Mutational analysis of a minibinder against ribosomal protein bS6

The target was small ribosomal subunit protein bS6 from Poribacteria bacterium.

Target sequence: MREPRQYEVMFIIKPDLGAERTNDSINQVVEYMESNGCQVKRVERWGIRRLAYEIKKGQKFREGYYVIIIFDCDPQFAEPFKRWLMLRDEVLRVLLVRSEADPTKPIKPPTVEVLDVYEEELTPPQTTASSQASSQQSEKEG

Starting binder sequence: EEEEEEEEEIKKEIRRMVEAAAKRTSDMEEAYSSIKKRIRRRVPNMSPERFRYLLYFLKQQILQMFPREEEEEEEEEERRRR

The two are predicted to dock like this:
Amino acid sequence: MREPRQYEVMFIIKPDLGAERTNDSINQVVEYMESNGCQVKRVERWGIRRLAYEIKKGQKFREGYYVIIIFDCDPQFAEPFKRWLMLRDEVLRVLLVRSEADPTKPIKPPTVEVLDVYEEELTPPQTTASSQASSQQSEKEG
Amino acid sequence: EEEEEEEEEIKKEIRRMVEAAAKRTSDMEEAYSSIKKRIRRRVPNMSPERFRYLLYFLKQQILQMFPREEEEEEEEEERRRR
């Protein structure tokens, strides 16, 4: 006797696919789930987030695209689905757990903790001009 | 507010628990289940919305901190061979 259960899967997609390929990947995952009898209830796209540790899959990634899907499925499908998802080239990590979430409510991404030393982003878009100015400023006493 | 300060403290505890679990096991689902129970005991009266948020934070931390079982083991074996 089969009784559907609610699950949620959080998975990380390679950050360098671009919007089209990322959307295509998510759609393919949903289509696979639905063709195997899952009822997809919510798809949350948290987007690119920094990783605490690098993930290696062919190359090293310090960021990833986070997706959360809440769905119902036959419990017997849960493990095969997790394996299928992990085998996709674009998927870096997968965590599949039972869900008690209300799928009608948005899932707020956790606050991103600032761990980056991203020095170049504090510079205004005047990098070329400041390079010239610093060379001339040392000569001019102004 | 007091609630945001409490959440930040619990998040720090979660990070520490995940970090410790990642050193002992590669089983992410077991770690999730175990740590979820510890959080429930720590904050039994927390509203369902706030608890759900903490569980998503927990899942995020597990995905970020646990090594990929195959690649991490291969790198350790390569180091030992050298």

All structures and effects on binding reported here were computed by prediction, and none was measured at the bench.

Step 1. With p.Glu19Arg/p.Tyr56Pro, the binder ranked lower than the starting design, which remained the working design. Binder Tyr56, in helix 3, had hydrogen-bonded to target Glu8 and packed against Trp46 and Ile107, whereas proline only grazed this site. Losing the ring and probably disturbing the helix may have outweighed a new hydrogen bond from Arg19, in helix 1, to target Tyr53.

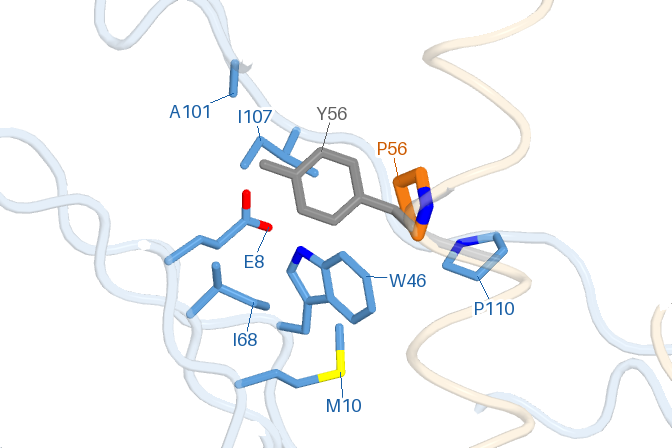
Binder p.Tyr56Pro, with the old side chain in gray, the new one in orange, and target residues including Glu8, Trp46 and Ile107 in blue. In every panel, a dashed line is a polar contact in that particular model; only those that persist from model to model count as bonds in the text.

Step 2. Computed binding was essentially unchanged by p.Met28Tyr/p.Gln64Leu, which was not retained. Tyr28, in helix 2, packed against target Leu95, which methionine had only brushed. In helix 3, Leu64 gave up hydrogen bonds to target Tyr66 and the Arg50 backbone but lay against Leu51, Ala52 and Ile55, suggesting that nonpolar contact could compensate.

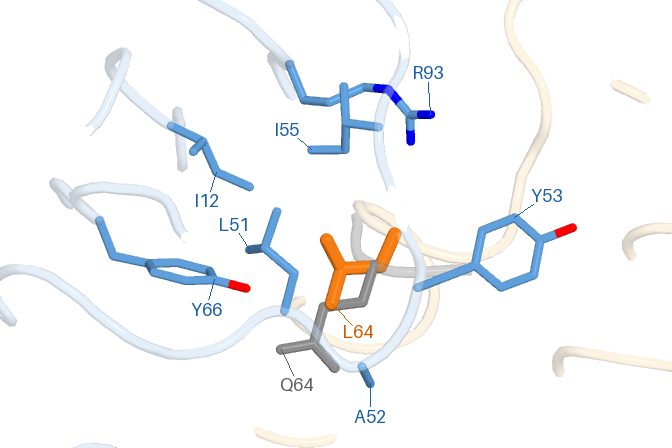
Binder p.Gln64Leu beside target Leu51, Ala52, Ile55 and Tyr66.

Step 3. The variant p.Arg15His/p.Glu29Met/p.Arg52Met ranked level with the working design and was set aside. Binder positions 15 and 29 lost their salt bridges to target Glu113 and Lys82, while Met52 kept the packing on Ala101 without arginine's backbone hydrogen bonds. These polar contacts appeared dispensable.

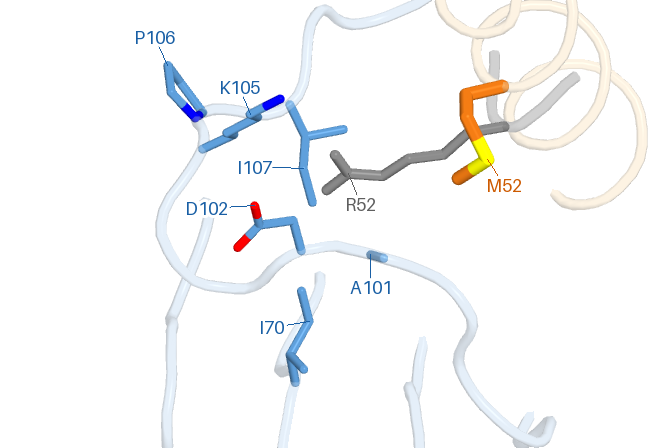
Binder p.Arg52Met near target Ala101, Asp102 and Lys105.

Step 4. The p.Lys59Met/p.Glu72Leu variant was expected to be a stronger binder and became the working design. Lys59, in helix 3, had formed a salt bridge with target Glu8 while lying against Met10 and Leu95. Methionine packed on Met10, Leu95 and Val97, and an uncharged chain plausibly suited this hydrophobic strand surface better. Position 72 made no stable contact before or after, although its contribution was not tested separately.

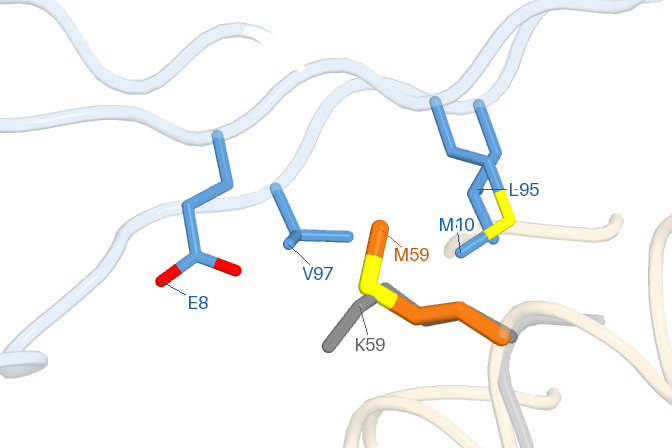
Binder p.Lys59Met among target Glu8, Met10, Leu95 and Val97.

Step 5. Introducing p.Glu29Gly/p.Glu71Arg left the ranking about the same, and neither mutation was kept. Gly29 could not pair with target Lys82, and Arg71 lost the glutamate's salt bridge to target Arg93 and hydrogen bond to the Lys56 backbone. Neither charge pair seemed essential.

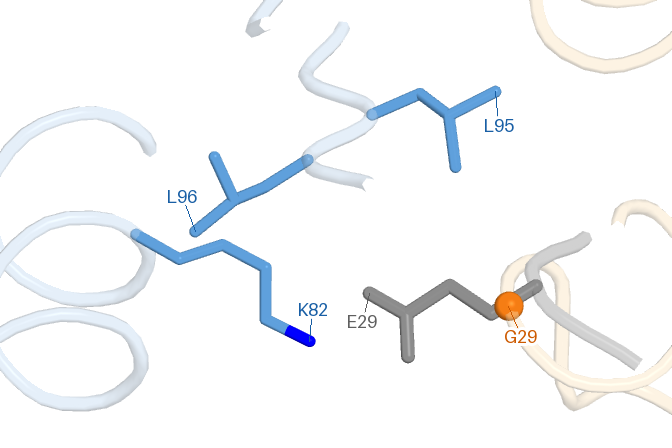
Binder p.Glu29Gly near target Lys82 and Leu95.

Step 6. Computed binding went down with p.Glu29His/p.Tyr32Val, and the pair was discarded. His29 traded the salt bridge with target Lys82 for packing on Val97, while Val32 touched Leu95 and Val97. Since that bridge had already proved expendable, removal of the aromatic ring at binder position 32 was the likelier cause, though the contacts showed no obvious deficit.

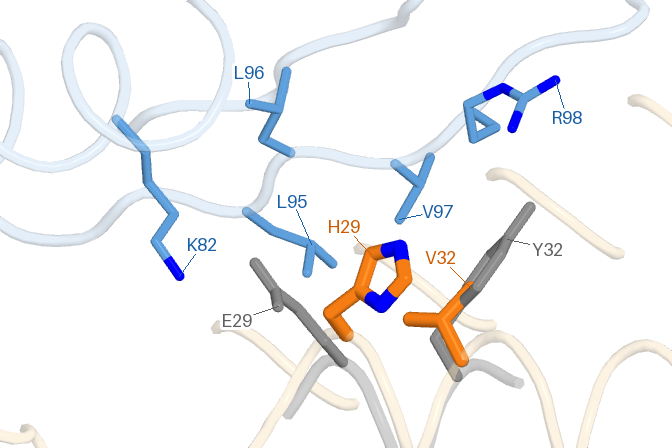
Binder p.Glu29His/p.Tyr32Val facing target Lys82, Leu95 and Val97.

Step 7. The combination p.Arg15Gln/p.Gln64Lys was expected to be a weaker binder and was dropped. Gln15 lost a marginal contact with target Glu113. Lys64 forfeited the hydrogen bond to target Tyr66 and only skimmed its surroundings, and binder Gln60 ceased bonding to target Arg49. A positive charge may have been poorly accommodated where leucine had been tolerated.

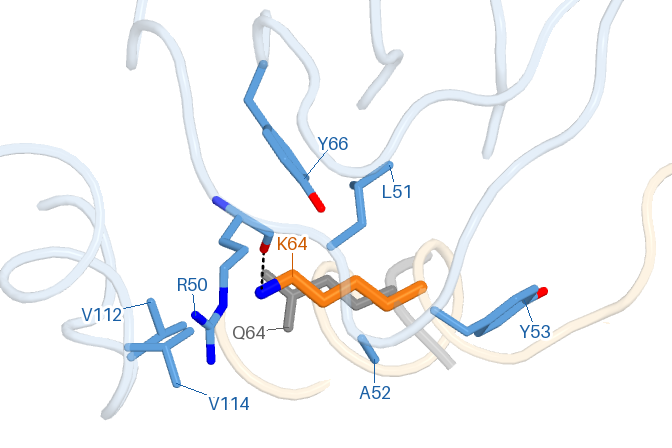
Binder p.Gln64Lys near target Arg50, Ala52, Tyr53 and Tyr66.

Step 8. No appreciable change in computed binding followed p.Arg52Met/p.Glu74Ser, so the working design stood. Met52 packed against target Ala101, as arginine had, and also against Glu100. Ser74 lost only a glancing contact with target Lys56. Binder position 52 apparently did not need its charge.

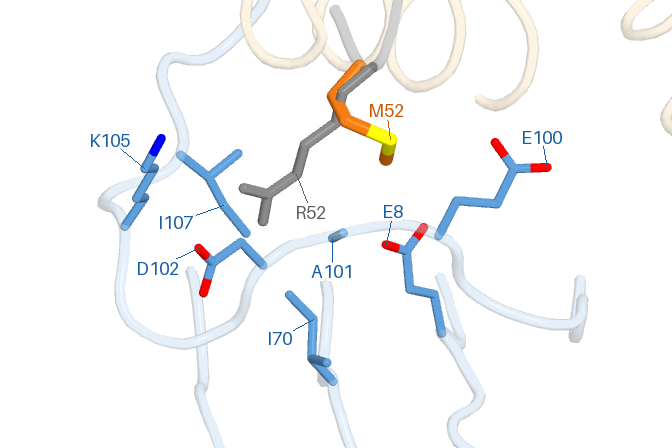
Binder p.Arg52Met beside target Glu100 and Ala101.

Step 9. The variant p.Arg52Ala/p.Leu63Pro/p.Phe66Ala ranked far lower and was rejected. It could not be placed reliably on the target, so its contacts were unknown. Binder Leu63 had nestled among target Met10, Ile12, Arg93, Val94 and Leu95, and the backbones of both Leu63 and Phe66 had bonded to Arg93. Proline probably disrupted this packing and helix 3 itself, although the alanines may have contributed.

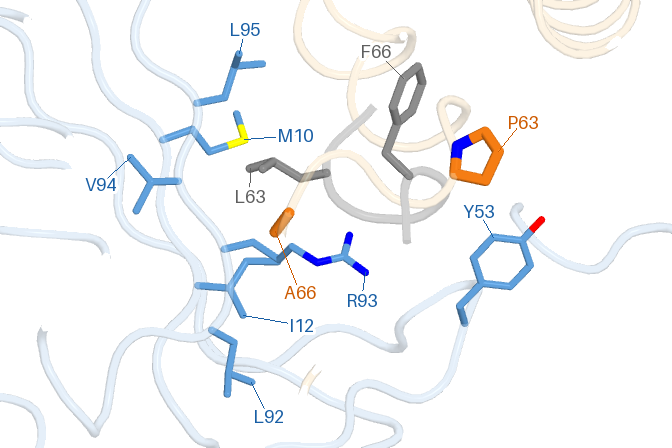
Binder p.Leu63Pro/p.Phe66Ala, laid onto the earlier design's pose, with target Met10, Ile12, Arg93 and Leu95.

Step 10. With p.Arg52Phe/p.Gln64Ala/p.Pro67Gly, computed binding held steady, and the variant was not adopted. Phe52 packed on target Glu100 and Ala101, much as methionine had. Ala64 replaced the hydrogen bond to target Tyr66 with packing on Ala52, and Gly67 lost proline's faint contact with Arg93. Binder position 64 again tolerated a nonpolar residue.

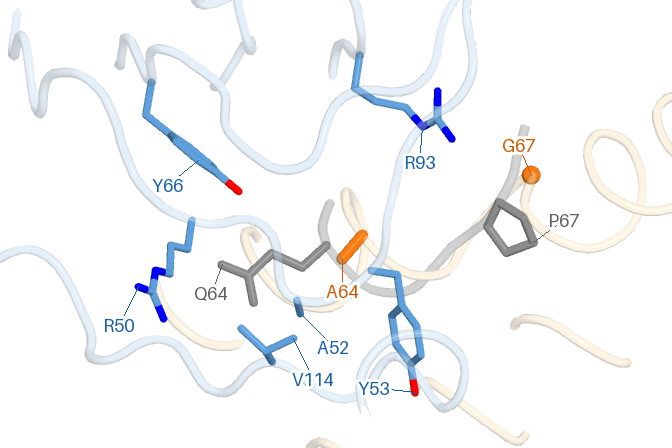
Binder p.Gln64Ala/p.Pro67Gly near target Ala52, Tyr66 and Arg93.

Step 11. The pair p.Tyr53Lys/p.Ile62Asn lowered computed binding and was abandoned. In helix 3 of the binder, Tyr53 had rested on target Pro110 and Ile62 on Leu95. Lysine found no lasting partner, and asparagine scarcely reached Leu95. Polar side chains seemed ill suited to these nonpolar surfaces, but the two losses could not be separated.

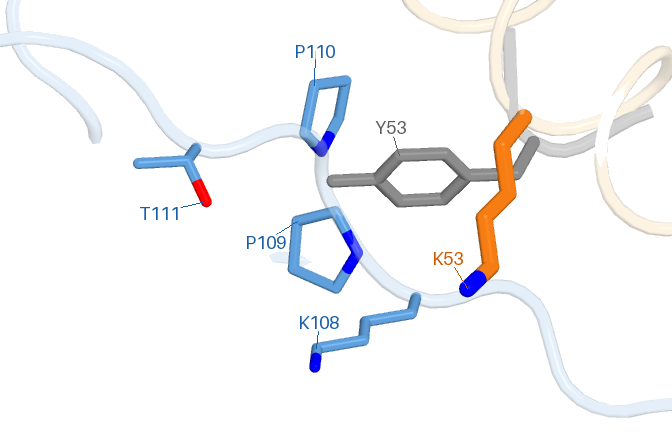
Binder p.Tyr53Lys beside target Lys108, Pro110 and Thr111.

Step 12. The p.Glu29Tyr/p.Gln64Ile variant ranked alongside the working design without replacing it. Tyr29 packed on target Val97 and Ile64 on target Leu51 and Tyr53, plausibly offsetting their lost polar contacts. The hydrogen bond from binder Gln60 to target Arg49 also disappeared, so its loss alone was unlikely to explain steps 7 and 11.

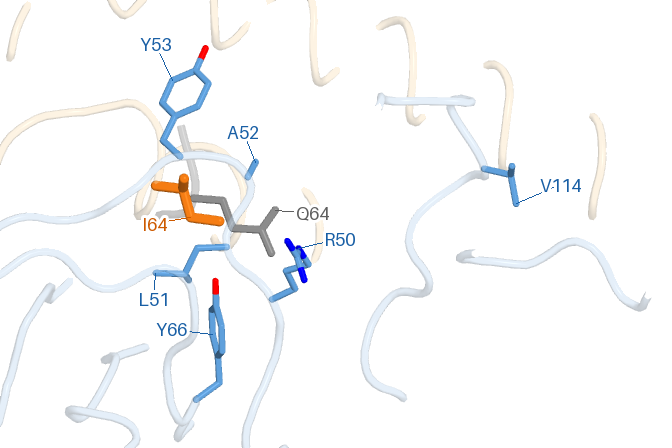
Binder p.Gln64Ile among target Leu51, Tyr53 and Tyr66.

Step 13. Computed binding stayed much the same with p.Pro67Ala/p.Glu74Pro, which was not carried forward. Ala67 grazed target Arg93 just as proline had, and Pro74 lost a slight contact with target Lys56. Proline was presumably tolerated here because position 74 lay beyond the main binding segment of helix 3.

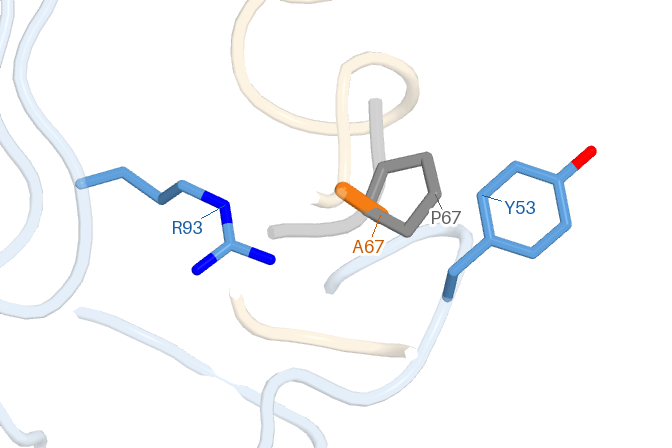
Binder p.Pro67Ala near target Tyr53 and Arg93.

Step 14. The mutations p.Glu29Leu/p.Tyr32Phe made no real difference to the ranking and were not retained. Leu29 exchanged the salt bridge with target Lys82 for packing on Val97, and Phe32 preserved tyrosine's contact with that valine. Together with step 6, this suggested that the ring at binder position 32 mattered more than its hydroxyl.

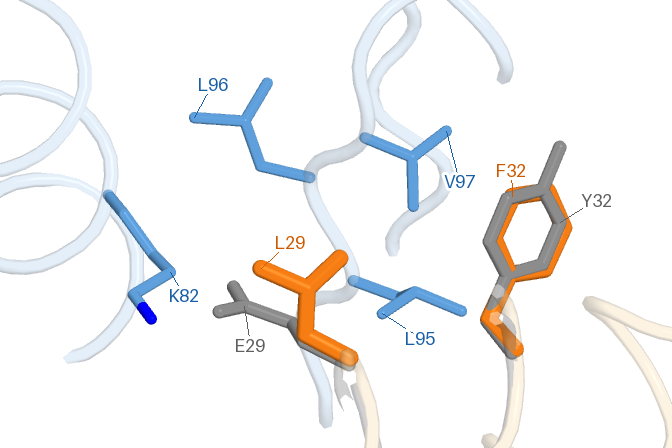
Binder p.Glu29Leu/p.Tyr32Phe facing target Lys82, Leu95 and Val97.

Step 15. The p.Glu8Ala/p.Leu63Arg variant was expected to bind more weakly and was discarded. Ala8, in helix 1, removed a negative charge near target Glu113, which should have been harmless or helpful. Arg63, however, lost leucine's packing on target Met10 and Val94 and brought a positive charge close to Arg93. Poorer fit and repulsion were the probable causes.

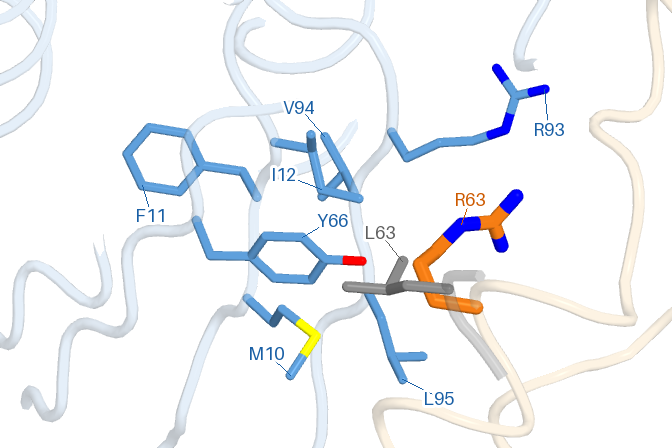
Binder p.Leu63Arg among target Met10, Ile12, Arg93, Val94 and Leu95.

Step 16. Computed binding went up with p.Phe57Tyr/p.Glu73Arg, and both mutations entered the working design. Tyr57, in helix 3, packed on target Pro110 as phenylalanine had, while position 73 stayed out of steady contact. Binder Tyr56 now also reached Pro110, and binder Arg15 regained its salt bridge with target Glu113. The benefit may have been indirect, since the mutated residues' own contacts did not explain it.

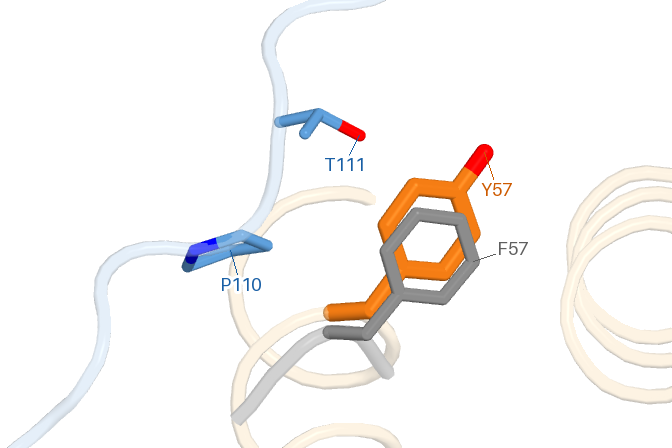
Binder p.Phe57Tyr beside target Pro110 and Thr111.

Step 17. The variant p.Pro67Gly/p.Glu69Met/p.Glu76Ala ranked higher and was carried forward. The Gly67 backbone took over the hydrogen bond to target Arg93 from binder Phe66, whereas Met69 and Ala76 made no stable contact. Binder Tyr57 gained a hydrogen bond to target Glu113, and binder Arg68 moved away from the like-charged Lys57 to pack on target Tyr53. Glycine had brought no gain in step 10, so the improvement may have depended on the accompanying mutations or the altered background.

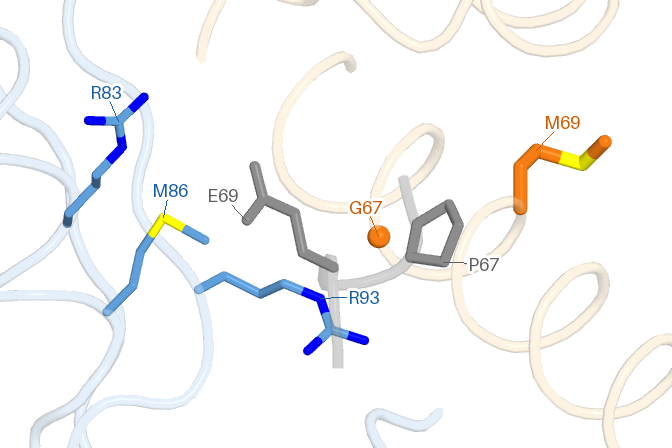
Binder p.Pro67Gly/p.Glu69Met near target Arg83, Met86 and Arg93.

Step 18. With p.Glu19Lys/p.Met65Ile, computed binding rose, and this variant became the working design. Lys19 packed on target Leu122, where glutamate had lacked a partner, and Ile65 contacted target Tyr118 and Leu122 in place of methionine's contact with Tyr53. Binder Arg68 and Leu72 also met Leu122, and Met69 met Thr123. The pair appeared to help gather the target's acidic C-terminal segment against the binder, perhaps through both nonpolar packing and a more favorable charge.

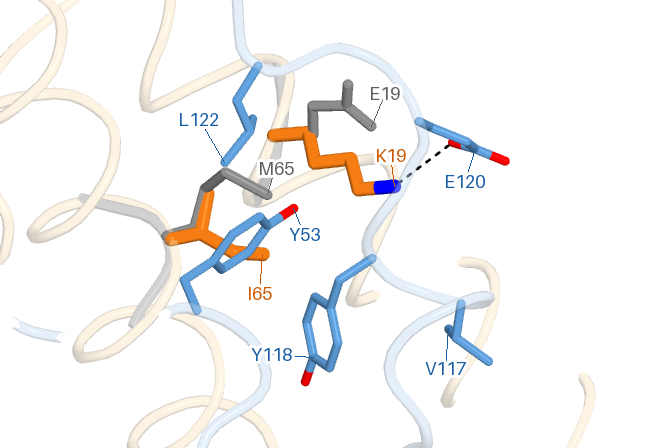
Binder p.Glu19Lys/p.Met65Ile, with the old binder laid onto the new pose, near target Tyr53, Tyr118 and Leu122.

Step 19. The p.Gln61Tyr/p.Leu63Tyr variant was expected to be a much weaker binder and was rejected. Tyr61 exchanged a hydrogen bond to target Tyr118 for packing on Leu115, and Tyr63 lost leucine's contacts with target Met10, Ile12 and Leu95. The binder shifted, and its Ile62 also left Leu95. Tyrosine was probably too bulky for the leucine's site, although position 61 may have shared the responsibility.

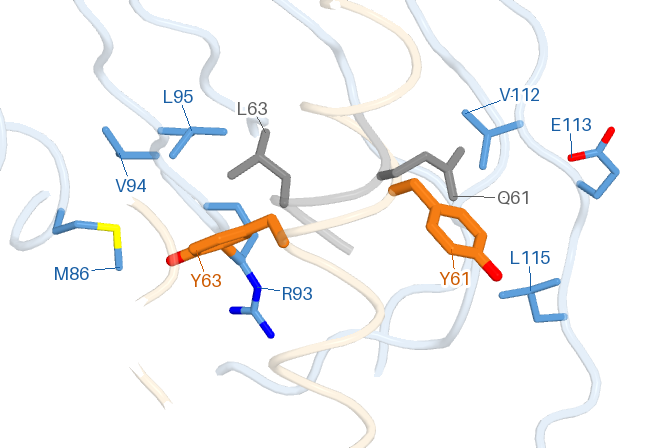
Binder p.Gln61Tyr/p.Leu63Tyr near target Arg93, Val94, Leu95 and Leu115.

The best design overall was that of step 18, which carried p.Glu19Lys/p.Phe57Tyr/p.Lys59Met/p.Met65Ile/p.Pro67Gly/p.Glu69Met/p.Glu72Leu/p.Glu73Arg/p.Glu76Ala. It ranked far higher than the starting design, and its interface was predicted with confidence.

Final binder sequence: EEEEEEEEEIKKEIRRMVKAAAKRTSDMEEAYSSIKKRIRRRVPNMSPERFRYLLYYLMQQILQIFGRMEELREEAEERRRR

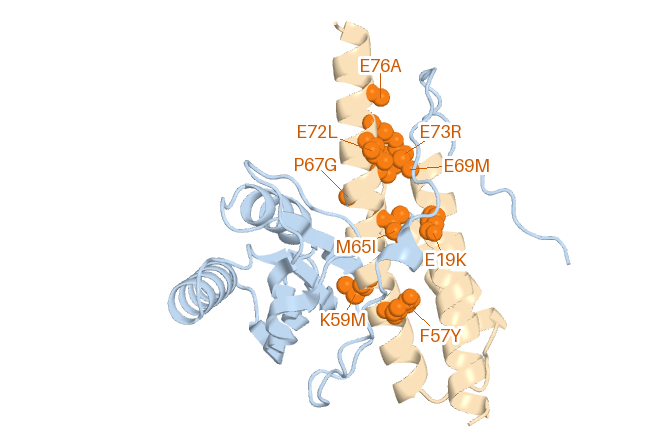
The whole final complex, with the target in pale blue, the binder in pale orange and side chains that differ from the start as orange spheres.

The predictions favored a binder whose third helix laid aliphatic side chains on the target strands bearing Met10, Ile12, Leu95 and Val97: methionine at 59, isoleucine at 62 and, above all, leucine at 63. They also favored aromatic residues, with binder Tyr53, Tyr56 and Tyr57 around target Pro110, Tyr56 reaching Glu8 and Trp46, and tyrosine or phenylalanine at 32 over Val97. Binder Lys19, Ile65, Met69 and Leu72 extended the modelled interface onto the target segment from Tyr118 to Pro124. Because mutations were always made in groups, these individual preferences remained inferences.

Binder positions 29, 52 and 64 accepted several nonpolar residues, and the peripheral salt bridges appeared to matter little. The predictions argued against proline in the central binding segment of helix 3, charged or bulky replacements for Leu63, lysine at 64, polar substitutes for Tyr53 and Ile62, and loss of the rings at 32 and 56.